# Interface mutations in a minibinder for a Streptomyces SRCR domain-containing protein

A tryptophan on a loop marks one end of the binding site on the target, an SRCR domain-containing protein from an unclassified Streptomyces. Beside it lie strands bearing a mixture of aromatic and charged side chains.

Target sequence: MTESLPADVADVLAAVLNTDSPVHAALRRQVPHLSVRARCTCGCGTAYFELDTAEVAPAPADPGTVVAAEAQLVTEAGECPGKVLAFMEGGYLSWLEVCSWSDDIEVTLAAARHWIQPRS

Starting binder sequence: VIEKKLSSEEIHKEFKKIYKAYYEAIKNGSPSYKEAFLQFAVLIRDQKDNLTERERGLIKALGREMLEKFKDEMAGNENYKIILEFVNQ

Structure prediction before any mutation:
């Protein structure tokens, strides 16, 4: 609980939770309260979260599991080897998924932070 | 036996195949989107009761994207209907 988020998780969350919407604003307030309770065993970097819901308000959300933010990954060569999705449950961040469909390009959450273009 | 429930690793491999076919259809205009829809419908048919909650959420997210992207091409197709029904559960 008291440990800071790993850099790959923190960077990708910041990149995808980037709008002024009430949902993203609430989720950004949750980020300082997150810890990673587990990672996917495949090595992709998908991160499962834990937070104390007494510490911070939920985002406005429909019931159940909802995609709160997503970004398509674009390599420097212009290829799209995967995407990232931030899921929420009951208005709270639940996990950050790395989705890969390339055999040639290794897609990890660490690599993904370089393939989500910031707004300029 | 081939008919038994897939492991999470095997489900992930099938999911990767579906996404690859879908991505190739988007990038290259390939008819591979039909194969992606077929493989997706088969995955749903065989594994819908064998998905973790996280796998279900991820698979629904892909399904919604595919349905929206190819709705004009695939509306009325049996595999489209199967996927549509699944994502709305």
């Amino acid at each position: 609980m008291t440990e800071s988020l790993p850099a790959d998780v923190a960077d990708v969350l910041a990149a995808v939770l980037n709008t002024d919407s009430p949902v993203h604003a609430a989720l950004r307030r949750q980020v300082p309260h997150l810890s990673v309770r587990a990672r996917c065993t495949c090595g992709c970097g998908t991160a499962y979260f834990e937070l104390d819901t007494a510490e911070v308000a939920p985002a406005p959300a429909d019931p159940g599991t909802v995609v709160a933010a997503e970004a398509q990954l674009v390599t420097e060569a212009g290829e799209c080897p995967g995407k990232v999705l931030a899921f929420m449950e009951g208005g709270y961040l639940s996990w950050l998924e790395v989705c890969s469909w390339s055999d040639d390009i290794e897609v990890t959450l660490a690599a993904a932070r370089h393939w989500i273009q910031p707004r300029s | 036996v081939i008919e038994k429930k897939l492991s999470s690793e095997e489900i992930h491999k099938e999911f990767k195949k579906i996404y690859k076919a879908y991505y190739e259809a988007i990038k290259n205009g390939s008819p591979s989107y039909k194969e992606a829809f077929l493989q997706f419908a088969v995955l749903i048919r065989d594994q819908k009761d064998n998905l973790t909650e996280r796998e279900r959420g991820l698979i629904k997210a892909l399904g919604r994207e595919m349905l929206e992207k190819f709705k004009d091409e695939m509306a009325g197709n049996e595999n489209y209907k199967i996927i549509l029904e699944f994502v709305n559960q």

Binder helix 1 lies against this tryptophan, Trp101, while helix 3 crosses the target's strands near Tyr48, Phe87 and Trp95. All structures and mutational effects are inferred from computational predictions rather than measured. Each candidate is made from the working design, the best binder so far, and compared with it. Mutations always refer to the binder.

## The contact faces of helices 1 and 3

Candidate 1 is Tyr19→Met/Tyr23→Ile/Arg54→Phe/Leu58→Glu. Both tyrosines rest on target Trp101, while Arg54 meets target Tyr48 and Trp95, and Leu58 covers target Phe87 and Glu97. Given these mutations, predicted binding drops sharply, and no reliable pose emerges. Placing an acid beside Glu97 may contribute, although the mutations cannot be separated.

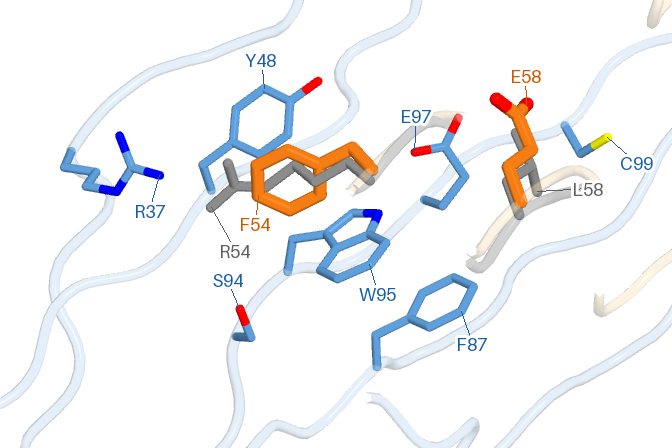
Leu58→Glu/Arg54→Phe overlaid on the earlier pose near target Tyr48, Phe87, Trp95 and Glu97, with old side chains gray, new ones orange and target residues blue. Here and below, any dashes link polar atoms that lie close in one sampled model; the discussion ignores those that don't recur across predictions.

Candidate 2, Lys20→Met/Arg54→Glu/Glu65→Gln, reverses the charge at position 54 and replaces the residues that form salt bridges with target Asp103 and Lys83. What it produces is much weaker predicted binding. The binder's placement becomes uncertain, plausibly because charge pairs on both helices are removed together.

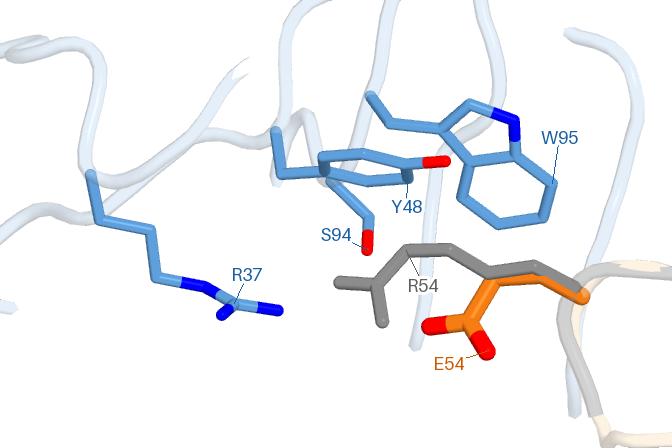
Arg54→Glu overlaid on the earlier pose, beside target Arg37, Tyr48 and Trp95.

Candidate 3 is Phe15→Ile/Gly29→Lys/Gln47→Asn. Phe15 grazes target Cys99, and the other two have no lasting target contact. After these mutations, the binder shows a predicted gain in affinity and becomes the working design. None of the new residues engages the target, but the pose shifts. Binder Tyr19 gains a hydrogen bond to target Lys83 and binder Arg54 reaches target Cys40, while binder Tyr23 loses its hydrogen bond to the backbone of target Cys80. The benefit therefore appears indirect.

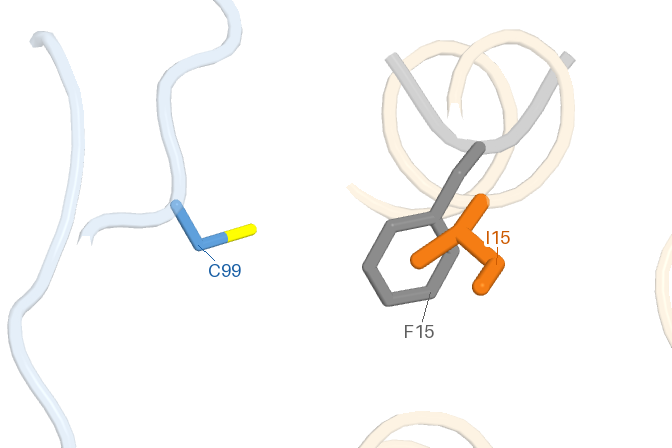
Phe15→Ile beside target Cys99.

Candidate 4 is Tyr19→Leu/Glu53→Pro/Glu65→Phe. Tyr19 and Glu65 both make polar contacts with target Lys83, and Glu53 sits near the like-charged target Glu89. When these mutations are modeled, the complex is destabilized. Leu19 touches target Trp101, Pro53 brushes target Thr65, and Phe65 lies against Lys83 without pairing with its charge. In the shifted pose, binder Arg54 also loses its hydrogen bond to target Tyr48 and salt bridge to target Glu97. These losses probably outweigh a new hydrogen bond from binder His12 to Glu97.

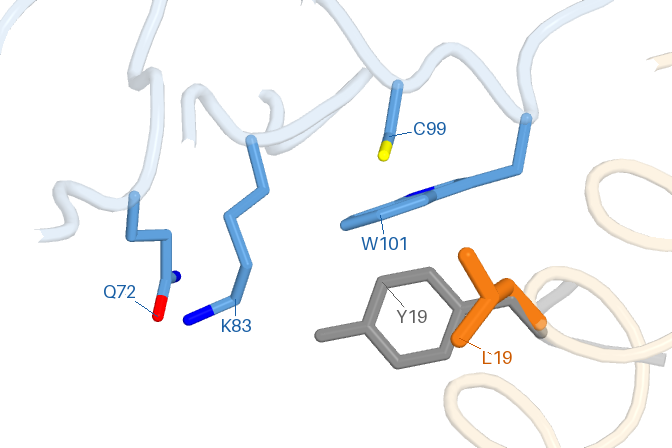
Tyr19→Leu among target Lys83, Cys99 and Trp101.

Candidate 5, Leu58→Met/Ala61→Leu/Glu65→Leu, alters helix 3, where Leu58 and Ala61 sit on target Phe87 and Glu65 pairs with target Lys83. Computed binding falls steeply, leaving no dependable pose. Crowding over Phe87 and loss of the salt bridge are both possible causes.

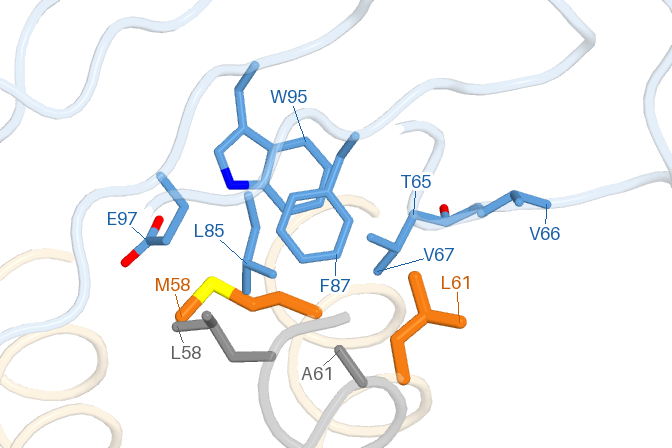
Leu58→Met/Ala61→Leu near target Val67, Leu85, Phe87 and Glu97.

Candidate 6 is Val1→Ser/Tyr19→Arg. The terminal valine has no persistent target contact, whereas Tyr19 lies against target Lys83 and Trp101. The result is tighter predicted binding, and both mutations are carried forward. Arg19 packs against target Cys99 and Trp101, and binder Lys16 now also reaches Trp101. An arginine can lay its positive charge over an aromatic ring, which may compensate for the lost hydrogen bond to Lys83 and for that residue's nearby like charge. A contribution from Ser1 is not excluded.

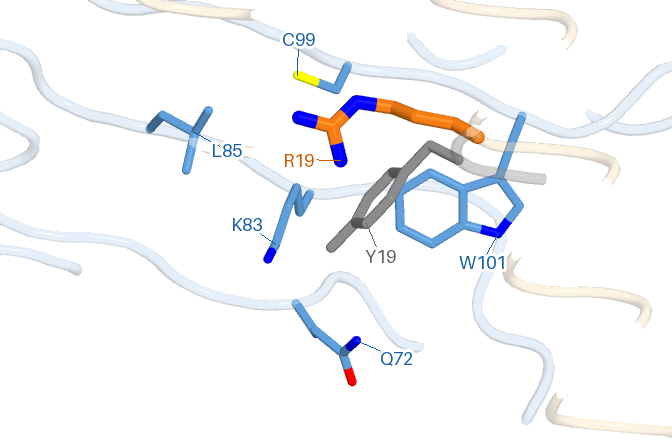
Tyr19→Arg with target Lys83, Cys99 and Trp101.

## The aromatic surface of the target's strands

Candidate 7 is Arg19→Phe/Tyr23→Phe/Leu58→Phe, replacing residues on target Trp101 along with the leucine over target Phe87 and Glu97. The binder shows a large predicted loss in affinity relative to the working design. The pose moves: Phe23 keeps Trp101 and Phe58 meets target Phe87 and Trp95, but Phe19 disengages and binder Lys16 leaves Trp101 for Glu97. The added rings seem to fit only at the cost of helix 1's hold on the loop.

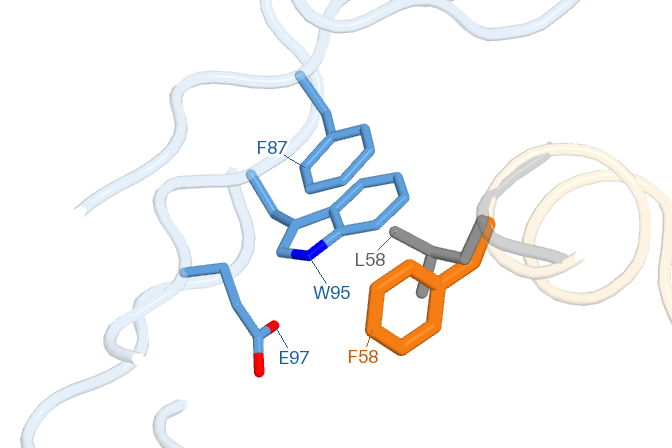
Leu58→Phe near target Phe87, Trp95 and Glu97, with the old binder overlaid on the new pose.

Candidate 8 is Tyr23→Leu/Arg54→Tyr/Leu58→Arg. Tyr23 touches target Trp101 and Leu58 covers target Phe87. Arg54 nestles among target Cys40, Thr46, Tyr48 and Trp95, hydrogen bonding to Tyr48 and pairing with target Glu97. The modeled complex is strongly destabilized, and its geometry is unresolved. Tyrosine cannot replace arginine's salt bridge, and a charge at position 58 may suit Phe87 poorly.

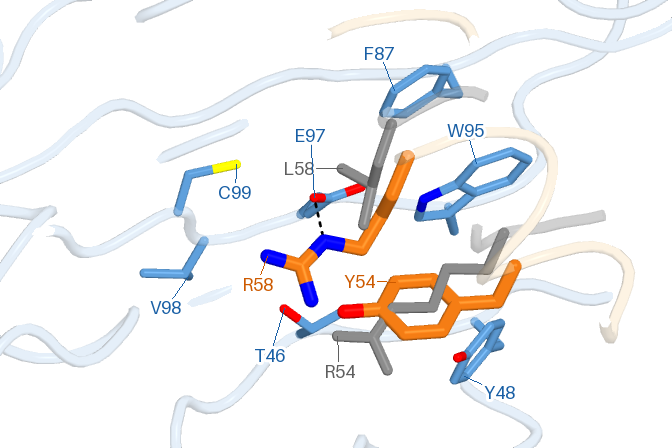
Arg54→Tyr/Leu58→Arg facing target Tyr48, Phe87, Trp95 and Glu97.

Candidate 9 is Lys16→Leu/Arg54→Lys/Leu58→Ile/Ala61→Ser. Lys16 contacts target Ser100 and Trp101, Arg54 links target Tyr48 and Glu97, and the others rest on target Phe87. Expected binding drops greatly, with no trustworthy placement. Position 54 stays positive and position 58 stays hydrophobic, so exact shape may matter, though the other two mutations could also be responsible.

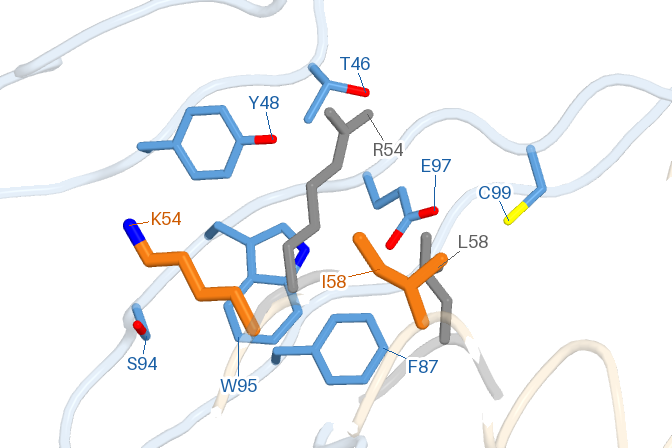
Arg54→Lys/Leu58→Ile near target Thr46, Tyr48, Phe87 and Glu97.

Candidate 10, Arg19→His/Glu53→Gln/Leu58→Phe, changes residues next to target Trp101, Glu89 and Phe87, respectively. It produces far weaker predicted binding, and its contacts cannot be assigned. Any relief from neutralizing Glu53 is presumably outweighed by the shorter side chain at position 19, the bulkier one at 58, or both.

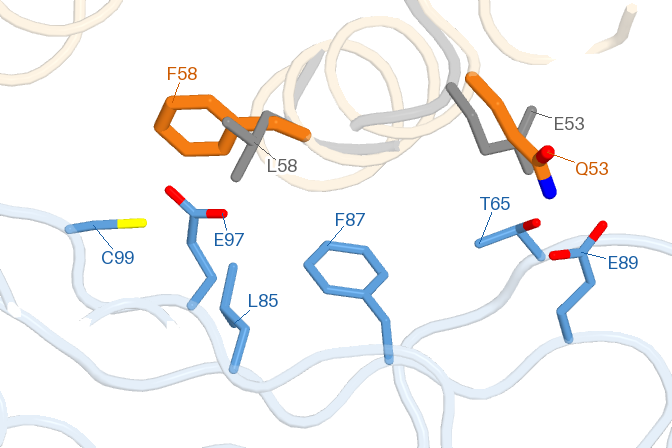
Leu58→Phe/Glu53→Gln overlaid on the earlier pose, with target Thr65, Phe87, Glu89 and Glu97.

Candidate 11 is Lys20→Tyr/Arg54→Leu/Leu58→Glu/Glu65→Ser. Lys20, Arg54 and Glu65 pair with target Asp103, Glu97 and Lys83, respectively, and Leu58 also adjoins Glu97. After these mutations, computed affinity is far below that of the working design, and no pose is well defined. Removing the salt bridges while placing an acid opposite Glu97 likely spoils the charge match.

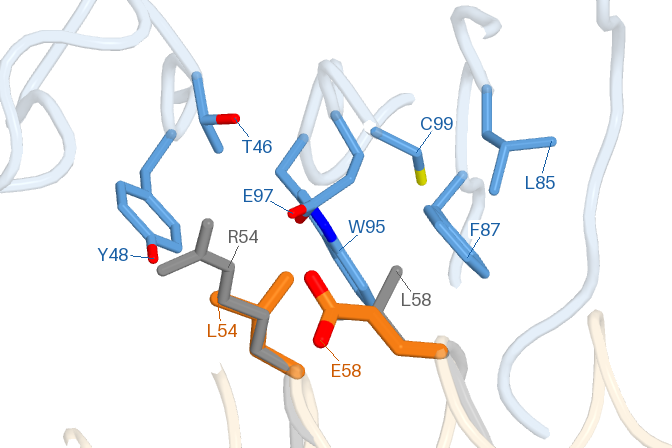
Arg54→Leu/Leu58→Glu overlaid on the earlier pose, near target Tyr48, Phe87, Trp95 and Glu97.

## Around the target's Trp101 and Trp95

Candidate 12 is Arg19→Phe/Ser30→Thr/Val42→Glu. Of the original residues, only Arg19 steadily contacts the target, at Cys99 and Trp101. When modeled, the complex is less stable. Phe19 retains Trp101 but not Cys99, and the other two positions stay out of contact. This suggests that arginine's reach or charge offers something a neutral ring does not.

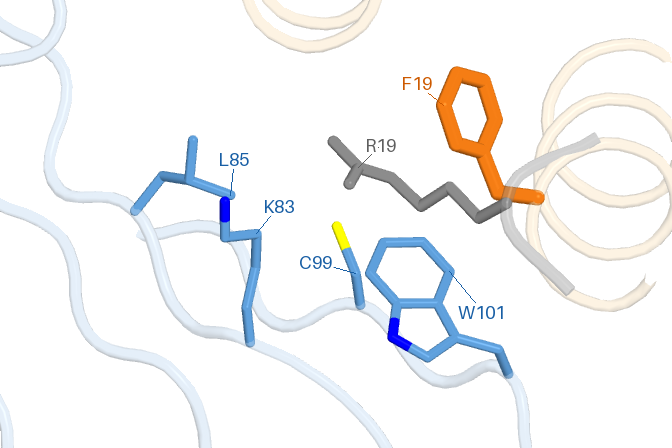
Arg19→Phe beside target Lys83, Cys99 and Trp101.

Candidate 13 is Arg19→Tyr/Lys20→Leu/Glu53→Tyr/Arg54→His. Arg19 lies on target Cys99 and Trp101, Glu53 neighbors target Glu89, and Lys20 and Arg54 pair with target Asp103 and Glu97. Predicted binding drops. Tyr19 and Leu20 both touch Trp101, Tyr53 hydrogen bonds to target Thr65 and Glu89, and His54 stays against target Tyr48 and Trp95. These contacts apparently do not make up for the lost salt bridges.

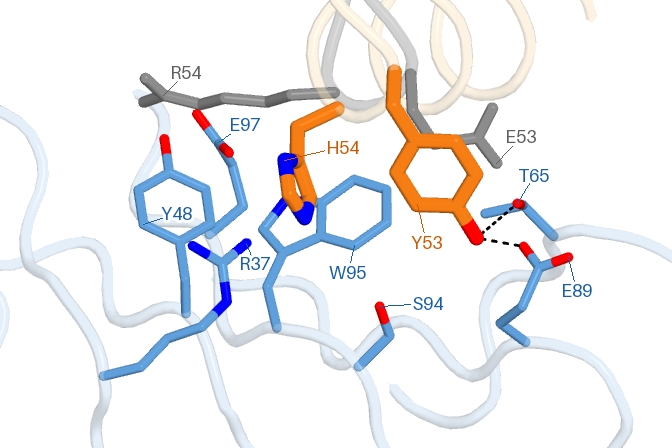
Arg54→His/Glu53→Tyr among target Tyr48, Thr65, Glu89 and Trp95.

Candidate 14, Arg19→Lys/Tyr23→Ile/Arg54→Thr, replaces residues on target Trp101 and the arginine linking target Tyr48 and Glu97. What follows is much weaker modeled binding, without a credible pose. Threonine is probably too short to stand in for Arg54, and keeping a positive charge at position 19 is not sufficient in this combination.

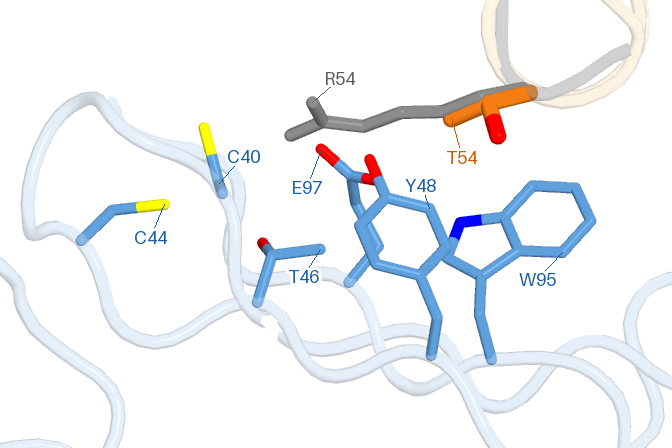
Arg54→Thr overlaid on the earlier pose, with target Cys40, Tyr48, Trp95 and Glu97.

## The margins of the interface

Candidate 15 is His12→Met/Glu53→Leu/Asn79→Phe/Tyr80→Phe. Glu53 faces the like charge of target Glu89, while His12 on helix 1 and the two helix 4 residues make no steady contact with the target. The binder shows a predicted gain in affinity, and all four mutations enter the working design. Leu53 packs against target Trp95, the other new residues remain unengaged, and binder Lys16 releases target Ser100 and Trp101. Exchanging charge repulsion for hydrophobic packing is a plausible explanation, but no candidate isolates it.

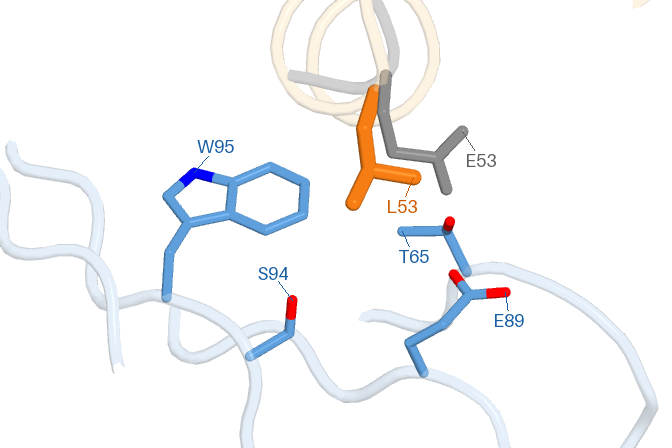
Glu53→Leu near target Thr65, Glu89 and Trp95.

Candidate 16 is Leu53→Tyr/Ala61→Tyr. Leu53 rests on target Trp95, and Ala61 lightly contacts target Val67, Leu85 and Phe87. In the model, these mutations destabilize the complex. Tyr53 leaves Trp95 to hydrogen bond with target Glu89, while Tyr61 packs broadly and hydrogen bonds to target Glu70 and Lys83. The added contacts do not explain the decline, though losing Trp95 or burying polar groups may carry a cost.

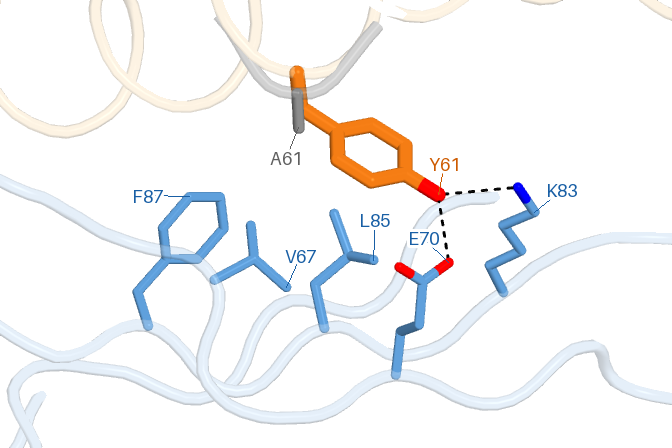
Ala61→Tyr among target Val67, Glu70, Lys83 and Leu85.

Candidate 17 is Lys20→Tyr/Tyr23→Val/Lys27→Arg/Leu53→Ile. Lys20 pairs with target Asp103 and joins Tyr23 against target Trp101, while Lys27 skims target Glu79 and Leu53 meets target Trp95. Predicted binding falls sharply, and the binder cannot be placed reliably. Loss of the salt bridge and poorer coverage of Trp101 are likely contributors.

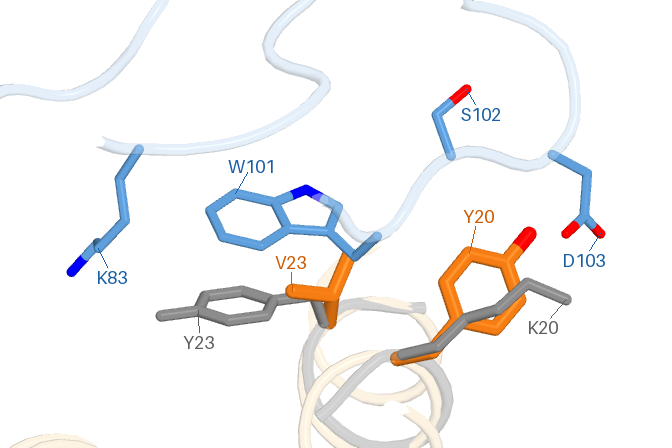
Tyr23→Val/Lys20→Tyr overlaid on the earlier pose, beside target Trp101 and Asp103.

Candidate 18, Ile26→Thr/Ser32→Gly, changes residues on helices 1 and 2 that lack persistent target contacts. It leaves predicted binding essentially unaltered and is not carried forward. Neither new residue engages the target. Binder Tyr23 and Leu53 add packing with target Cys80 and Glu89, respectively, while binder Arg19 approaches the like-charged target Lys83, changes that may be minor or may cancel.

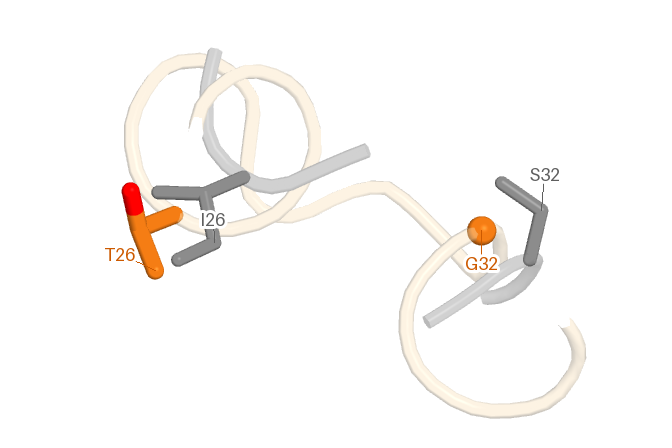
Ile26→Thr/Ser32→Gly, with no target residue close enough to be drawn.

## The interface as a whole

The best design overall is candidate 15, which also inherits the mutations of candidates 3 and 6. It is predicted to bind far better than the starting binder, with a confidently modeled interface.

Final binder sequence: SIEKKLSSEEIMKEIKKIRKAYYEAIKNKSPSYKEAFLQFAVLIRDNKDNLTLRERGLIKALGREMLEKFKDEMAGNEFFKIILEFVNQ

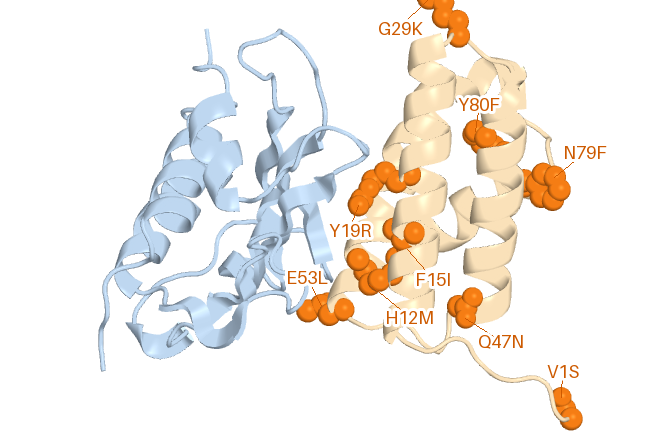
The final complex, with the target pale blue, the binder pale orange and side chains that differ from the start shown as orange spheres.

The predictions favor a binder that holds both the target's loop and its strands, although the grouped mutations make each position's role an inference. On helix 1, they favor long cationic side chains and an aromatic ring around target Trp101. Binder Arg19, Lys20 and Tyr23 supply these, with Arg19 also reaching target Cys99 and Lys20 pairing with target Asp103.

On helix 3, they favor arginine at position 54, which combines packing against target Trp95, a hydrogen bond to target Tyr48 and a salt bridge to target Glu97. Leucines suit positions 53 and 58, over target Trp95 and Phe87. Position 61 is best left as alanine, and position 65 as an acid facing target Lys83.

The predictions disfavor trading salt bridges for neutral side chains, adding bulk at positions 58 and 61, and placing acids opposite target Glu89 or Glu97. Every candidate that replaces binder Tyr23, Arg54 or Leu58 loses predicted affinity, even when the substitute is chemically similar, so these residues are best preserved while the positions around them are varied.